Target, the bacterial large ribosomal subunit protein uL22: MEKKALLKYTKIGPRKARRIADQIRKKTVDQALFFLGAMKNRQKAIEPIEKTLKSAVANLAVEQPNIDTEKLFVKEVLVDGGPMQKRIRPRAQGRAYSRLKRTSHITIIISD

Starting design, an 83-residue minibinder: HESELTDEQLELIAQALMVLGFFASIFEKKAKKIEDPEERAEFEANLAEYMAQIEIISTSDDLEEIEAAKANAKELMHKLLQQ

Backbone model:
Amino acid sequence: MEKKALLKYTKIGPRKARRIADQIRKKTVDQALFFLGAMKNRQKAIEPIEKTLKSAVANLAVEQPNIDTEKLFVKEVLVDGGPMQKRIRPRAQGRAYSRLKRTSHITIIISD
Amino acid sequence: HESELTDEQLELIAQALMVLGFFASIFEKKAKKIEDPEERAEFEANLAEYMAQIEIISTSDDLEEIEAAKANAKELMHKLLQQ
């Protein structure tokens, strides 16, 4: 049984997101959640990934009430670059805001 | 507030935490299987200290403190494996 969770347009650069993905890929969900919880104070990018993984587990548990969550593992973590986001703050007299922010799309697949 | 450690230091910390967390999971399950209350209490006290070292590794900005905590956690891991 697989469950897919998607985190689109997150304000995480693709390189940093891939480093986090590499750490949790192929780990049990319990190991992945431990790592994400322990490192989230050091890397701001971790909190959205942790929340997404927790949601995937919770959703799978609702769909499959008898599932053994101790056997769940992170089968895939895919990181795609997303569009650059403009921080638009137009001023009546000012130029359009020029700041661009990288985004990523992160796909997490958990499996038993 | 993100850490001021380098990317390389963060990767080393992440690797250590992944290993230590794997064993923390094993130790938590092992503690639940100890039937003798005194043996369980001793094991849980050692496990609590192990988790305290992990907390230092997770949160400290002092590299010397982090390295000491890693060494302490390894010693406690060995002790917990023997119990």

The site was a mostly helical face of uL22, where the nonpolar side chains of F34, F35, A38 and M39 lay among the polar Q23 and Q31 and the positively charged R19, K27 and R42. The binder met it with its first two helices and the loop after them. Each round mutated the baseline, the best binder found up to that point. All structures and binding effects here were computed, and would need experiments to confirm them.

Round 1 tested A14D in helix 1, where the alanine rested against target F35. The predicted effect was strongly negative. The model could no longer place the binder reliably, probably because a carboxylate is costly to bury beside an aromatic ring.

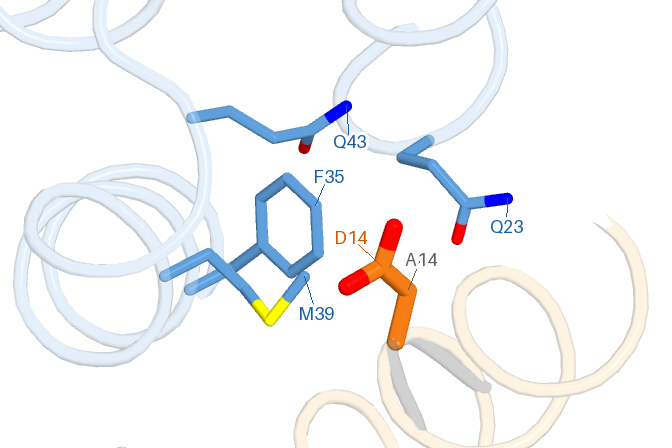
A14D laid onto the earlier pose near target Q23, F35, M39 and Q43, with the old side chain gray, the new one orange and target residues blue. Here and below, any dashes link polar atoms that lie close in one sampled model; a bond that most other predictions lack is treated as absent in the text.

In round 2, F22M replaced a helix 1 ring that lay against target Q31. Predicted affinity hardly moved. Methionine only grazed Q31, suggesting that the ring's contact contributed little.

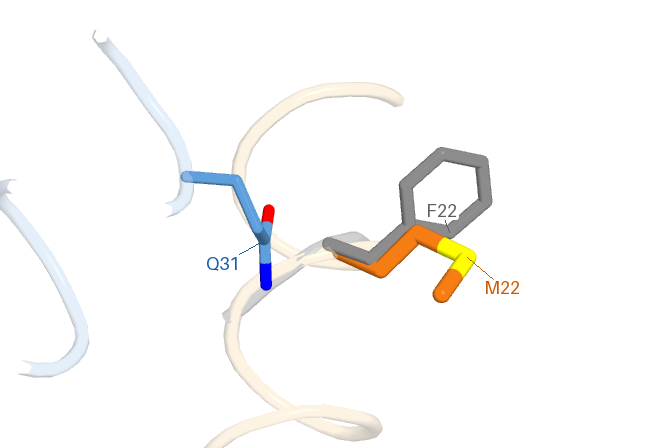
F22M beside target Q31.

Round 3 made F22Y, adding a hydroxyl to that same ring next to target Q31. The modelled interface was no better or worse. Tyrosine kept the contact, and its hydroxyl apparently added nothing useful, so the starting design remained the baseline.

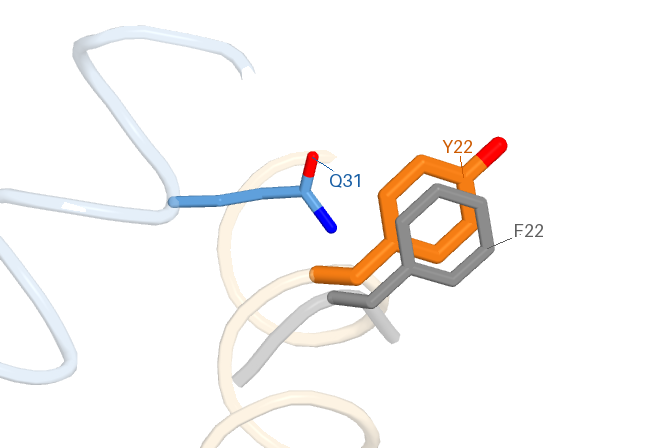
F22Y beside target Q31.

Round 4 returned to the alanine facing target F35 with A14H. This was expected to reduce affinity, and the binder's placement became uncertain. A rigid, polar ring may have been a poor match for these largely nonpolar surroundings.

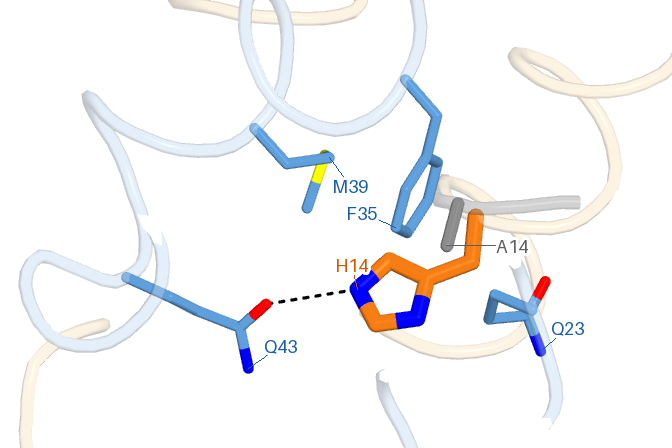
A14H with target Q23, F35, M39 and Q43.

Round 5 tried A14M at the same contact with target F35. The modelled interface improved greatly, and this became the baseline. Methionine reached target Q23 and M39 as well as F35. Binder L17 also gained a contact with target A38 and binder T59 with target N41, while binder L10 lost its contact with target R42. A flexible, nonpolar chain probably filled space that alanine had left empty, without the polarity of aspartate or histidine.

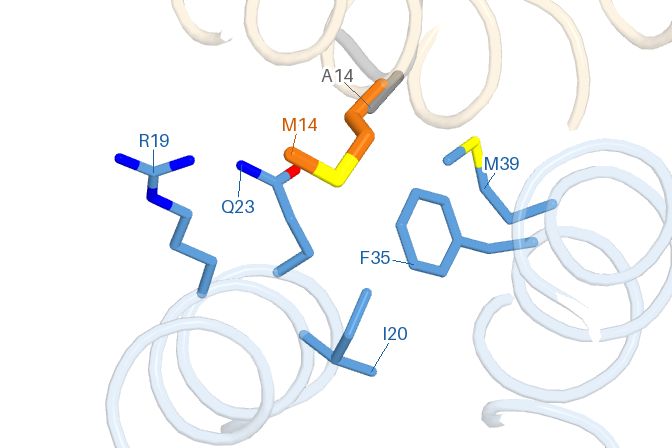
A14M among target R19, I20, Q23, F35 and M39.

Round 6 introduced S58Q in helix 2. The serine sat against target A38, and its backbone formed a hydrogen bond with target R42. Predicted affinity fell sharply, and no dependable binding arrangement emerged. The chains came close here, so glutamine may simply have been too long.

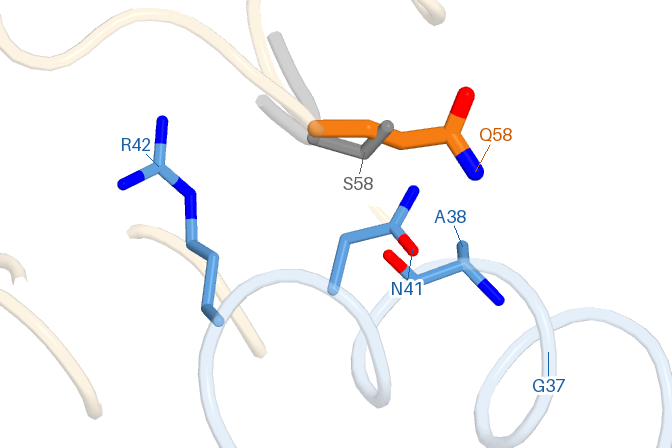
S58Q near target G37, A38, N41 and R42.

Round 7 applied F22Y to the baseline that now carried M14, with F22 still against target Q31. The predicted effect was neutral. Tyrosine again touched Q31 much as phenylalanine had, and the mutation was not kept.

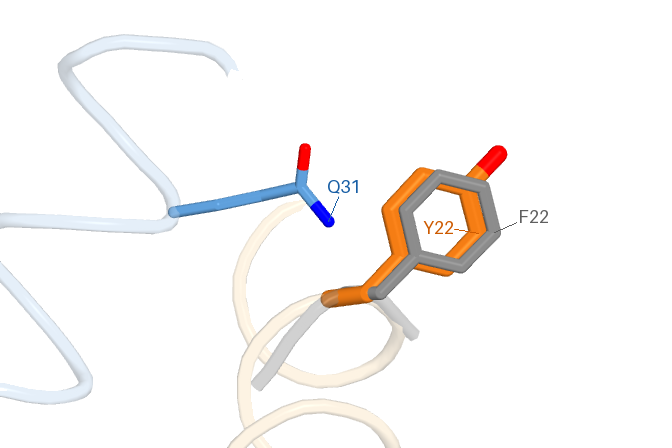
F22Y and target Q31.

Round 8 combined E11Y and S25V, both in helix 1. E11 had a hydrogen bond to target Q23, whereas S25 had no consistent partner on the target. The pair was expected to enhance affinity and was carried forward. Y11 lay against target R19, and V25 against target D30, Q31 and F34. Binder K29 switched its salt bridge from target E70 to D30, L10 regained target R42, and binder S58 formed a hydrogen bond to the backbone of target A38. Added nonpolar contact was a plausible cause, but this round could not divide the credit between the mutations.

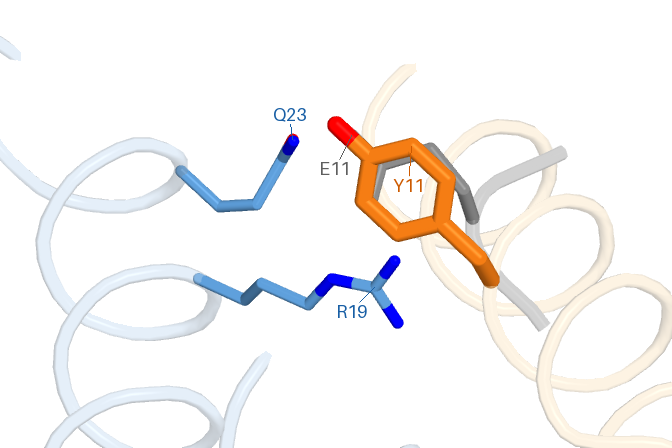
E11Y with target R19 and Q23.

In round 9, Y11N removed the ring lying against target R19. Predicted affinity was essentially unchanged, and the baseline kept Y11. Asparagine made no lasting target contact, which suggested that the tyrosine's contact was dispensable.

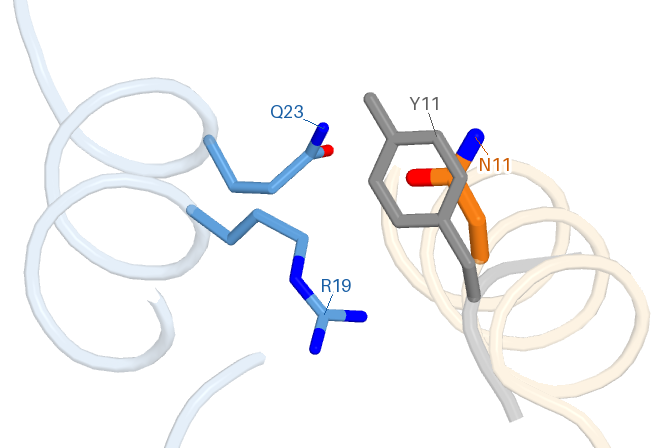
Y11N with target R19 and Q23.

Round 10 tested I56L at a helix 2 position that only brushed target R42. The modelled interface held steady. Leucine was just as peripheral, as might be expected of a conservative swap at the edge of the site. Binder L10 picked up a contact with target Q43, but the baseline stayed as it was.

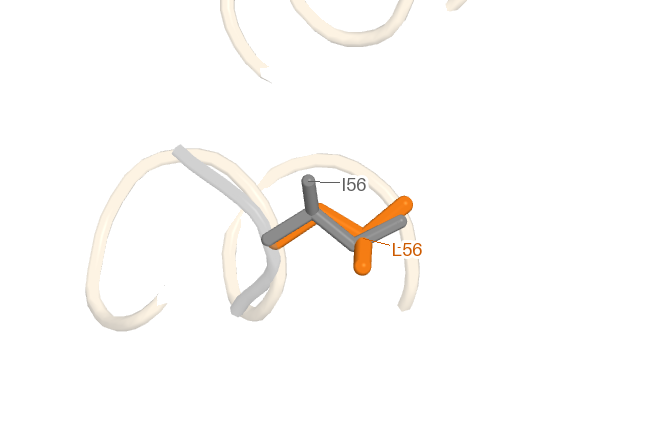
I56L, with no target residue near enough to be drawn.

Round 11 paired V25M with S58H. V25 contacted target D30, Q31 and F34, while S58 made hydrogen bonds with target N41, with the backbone of A38 and, through its own backbone, with R42. The predicted effect was heavily negative, and the model did not settle on a binding position. Crowding at position 58 would agree with the S58Q result, although the longer side chain at 25 could also have been responsible.

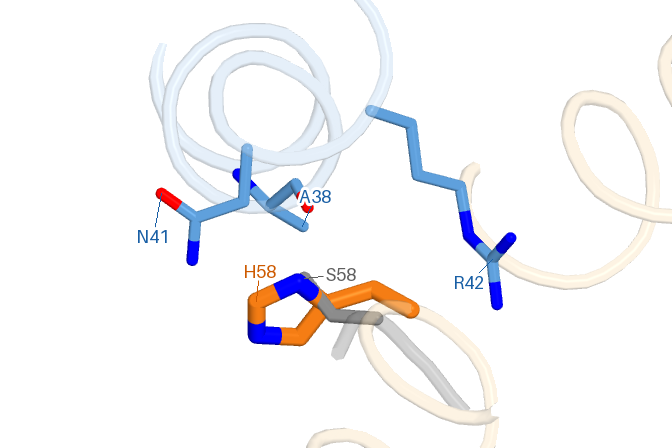
S58H near target A38, N41 and R42.

Round 12 made M18Q and V25F. M18, in helix 1, lay across target Q23, K27 and F35, and V25 met target D30, Q31 and F34. The modelled interface deteriorated markedly. Q18 formed hydrogen bonds with Q23 and still touched F35 but no longer K27, while F25 kept the valine's partners. Binder I13 gained target R42, but binder Y11, F22 and K29 lost target R19, Q31 and D30, respectively. Either new polarity beside F35 or extra bulk at 25 may have unsettled the helix.

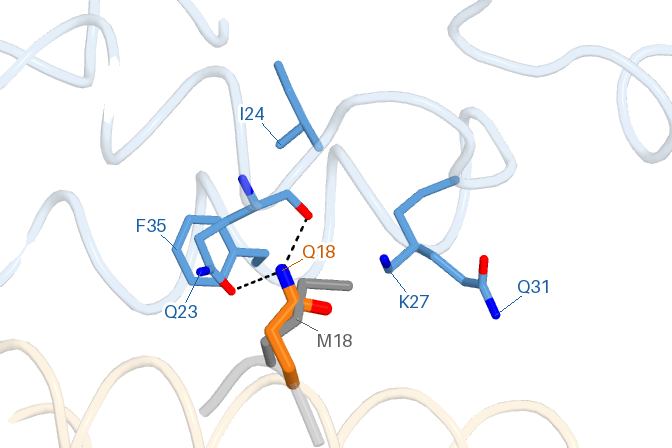
M18Q among target Q23, I24, K27, Q31 and F35.

Round 13 brought together Y11Q and M14F. Y11 touched target R19, and M14 spanned target R19, Q23, F35 and M39. Together they were expected to reduce affinity substantially. Q11 only skimmed R19 and Q23, and F14 retained just F35 and M39. Binder L10, V25 and S58 also lost contacts. Since Y11N had been tolerated, the stiff ring at 14 was the likelier cause, though it was not tested alone.

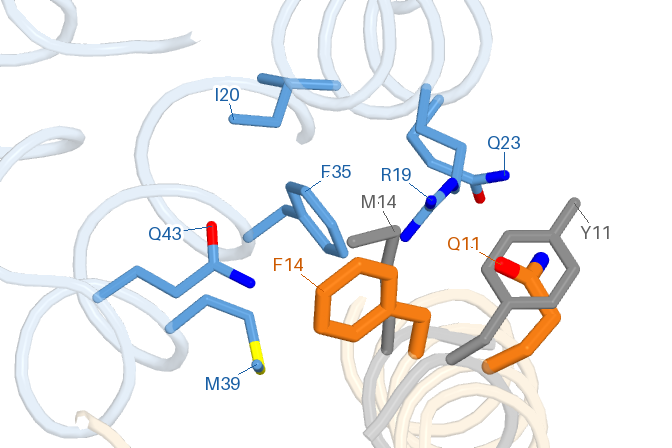
M14F and Y11Q with target R19, I20, Q23, F35, M39 and Q43.

Round 14 made the reversion V25S, taking away the valine that met target D30, Q31 and F34. A large drop in predicted affinity followed. Serine had no stable target contact, binder K29 swung from target D30 back to E70, and binder S58 lost its hydrogen bonds to target A38 and N41. Valine's compact nonpolar group probably helped seat the binder against F34. Read alongside Y11N, this pointed to S25V as the main contributor in round 8.

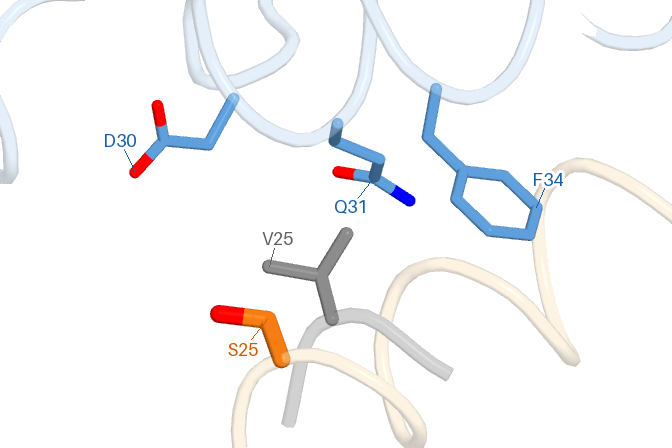
V25S with target D30, Q31 and F34.

Round 15 combined F22L, at the contact with target Q31, and I54M, where helix 2 met target F34. The predicted effect was strongly negative. L22 touched both K27 and Q31, and M54 still touched F34, so the local contacts did not explain the result. Farther away, binder L10 lost target R42, and binder L17 and S58 lost interactions with target A38. The tolerance seen earlier at 22 cast some suspicion on I54M, without isolating it.

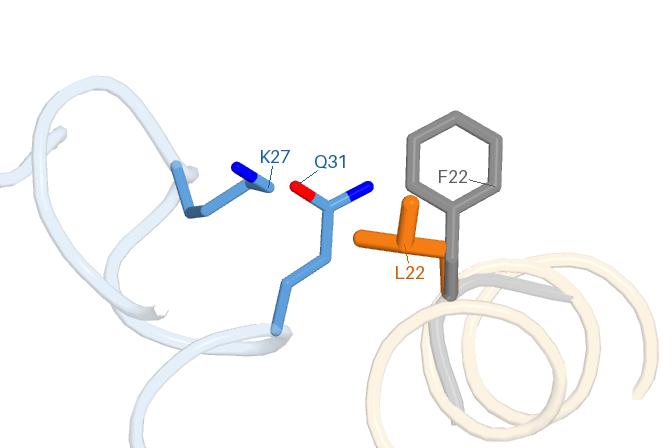
F22L with target K27 and Q31.

In round 16, M14L and F22N replaced the methionine spanning target R19, Q23, F35 and M39 and the ring beside target Q31. The modelled interface deteriorated severely, leaving no trustworthy arrangement of the complex. Branched leucine may have lacked methionine's reach, or asparagine, which is polar and less suited to helices, may have been harmful at 22.

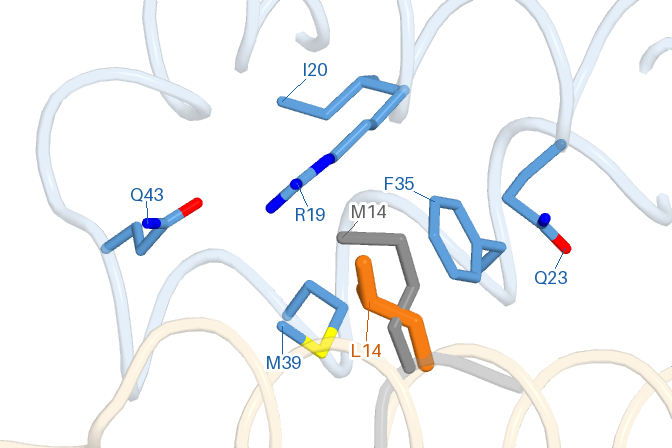
M14L among target R19, I20, Q23, F35, M39 and Q43.

Round 17 tested L10E in helix 1, where the leucine leaned against target R42. The mutation was expected to enhance affinity considerably, and it entered the baseline. E10 formed a salt bridge with R42. Binder I13 gained a contact with R42 and binder F22 with target K27, while the S58 backbone gave up its hydrogen bond to R42. Unlike the aspartate tried at 14, this acid had a positive partner in place of a nonpolar ring, which probably explained the benefit.

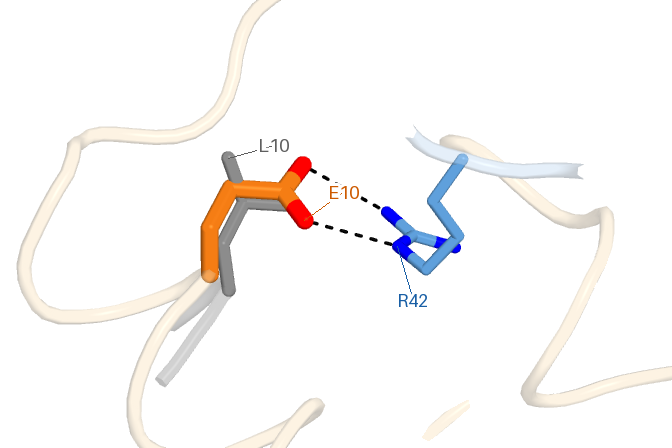
L10E with target R42.

Round 18 made I13M, changing a helix 1 residue that rested against target R42. Predicted affinity declined steeply. Methionine kept R42 and added target M39, but binder E8 lost its salt bridges to target R15 and R19, and binder M14 lost target I20. The longer chain may have shifted the start of the helix, giving up more than it gained locally.

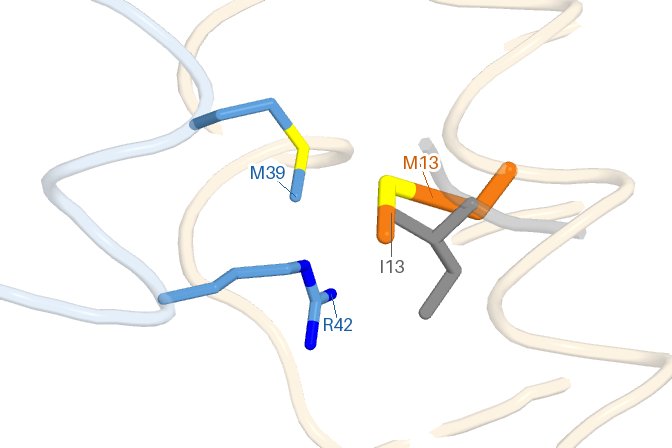
I13M with target M39 and R42.

Round 19 tried S60T in the loop after helix 2, where the serine's backbone formed a hydrogen bond with target R42. The predicted effect was negligible, and the mutation was not adopted. Threonine preserved the bond, as expected for a main-chain interaction. A new hydrogen bond from binder H1 to the R42 backbone brought no evident benefit.

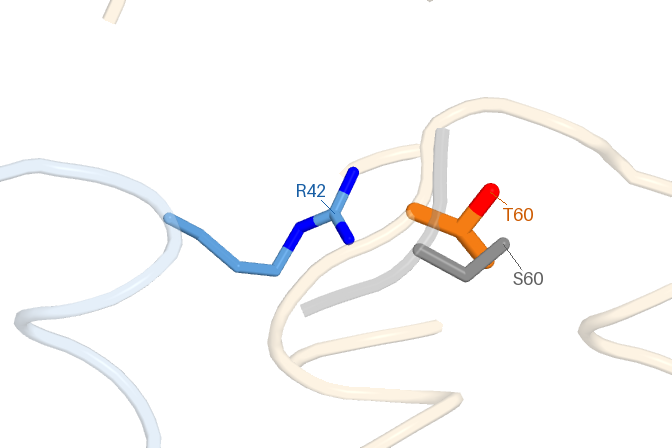
S60T with target R42.

The best design was the baseline from round 17, carrying L10E, E11Y, A14M and S25V. Its interface was modelled with confidence, and its predicted binding was far better than that of the starting design.

Final design: HESELTDEQEYLIMQALMVLGFFAVIFEKKAKKIEDPEERAEFEANLAEYMAQIEIISTSDDLEEIEAAKANAKELMHKLLQQ

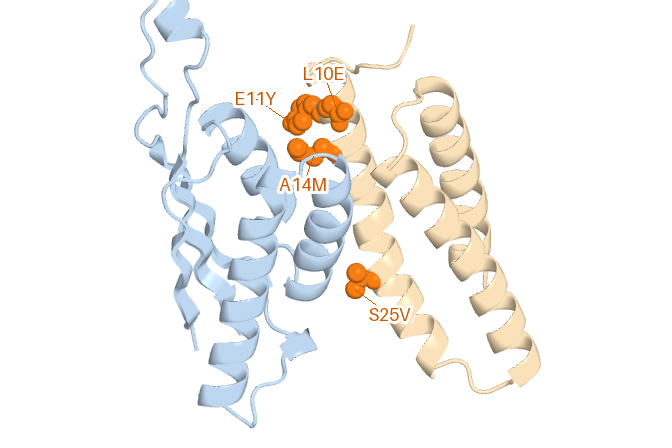
The whole final complex, with the target pale blue, the binder pale orange and side chains that differ from the start shown as orange spheres.

For this face of uL22, the predictions favored a nonpolar center with acidic residues meeting the arginines around it. The clearest preferences were for flexible methionine at binder position 14, against target F35 and M39, compact valine at 25, against target F34 and Q31, and glutamate at 10, paired with target R42. They also favored keeping isoleucine at 13 and a small serine at 58, near target A38 and N41. Binder L17, M18, M51 and I54 completed the nonpolar surface, and salt bridges from binder E8 and K29 flanked it, though none of these was tested alone.

Binder positions 11, 22, 56 and 60 accepted the single substitutions tried with little predicted change. The computed results argued against aspartate or histidine at 14, serine at 25, methionine at 13 and glutamine at 58. Phenylalanine or leucine at 14, larger residues at 25, histidine at 58, glutamine at 18 and methionine at 54 appeared only in unfavorable pairs, so the predictions gave weaker grounds for avoiding each.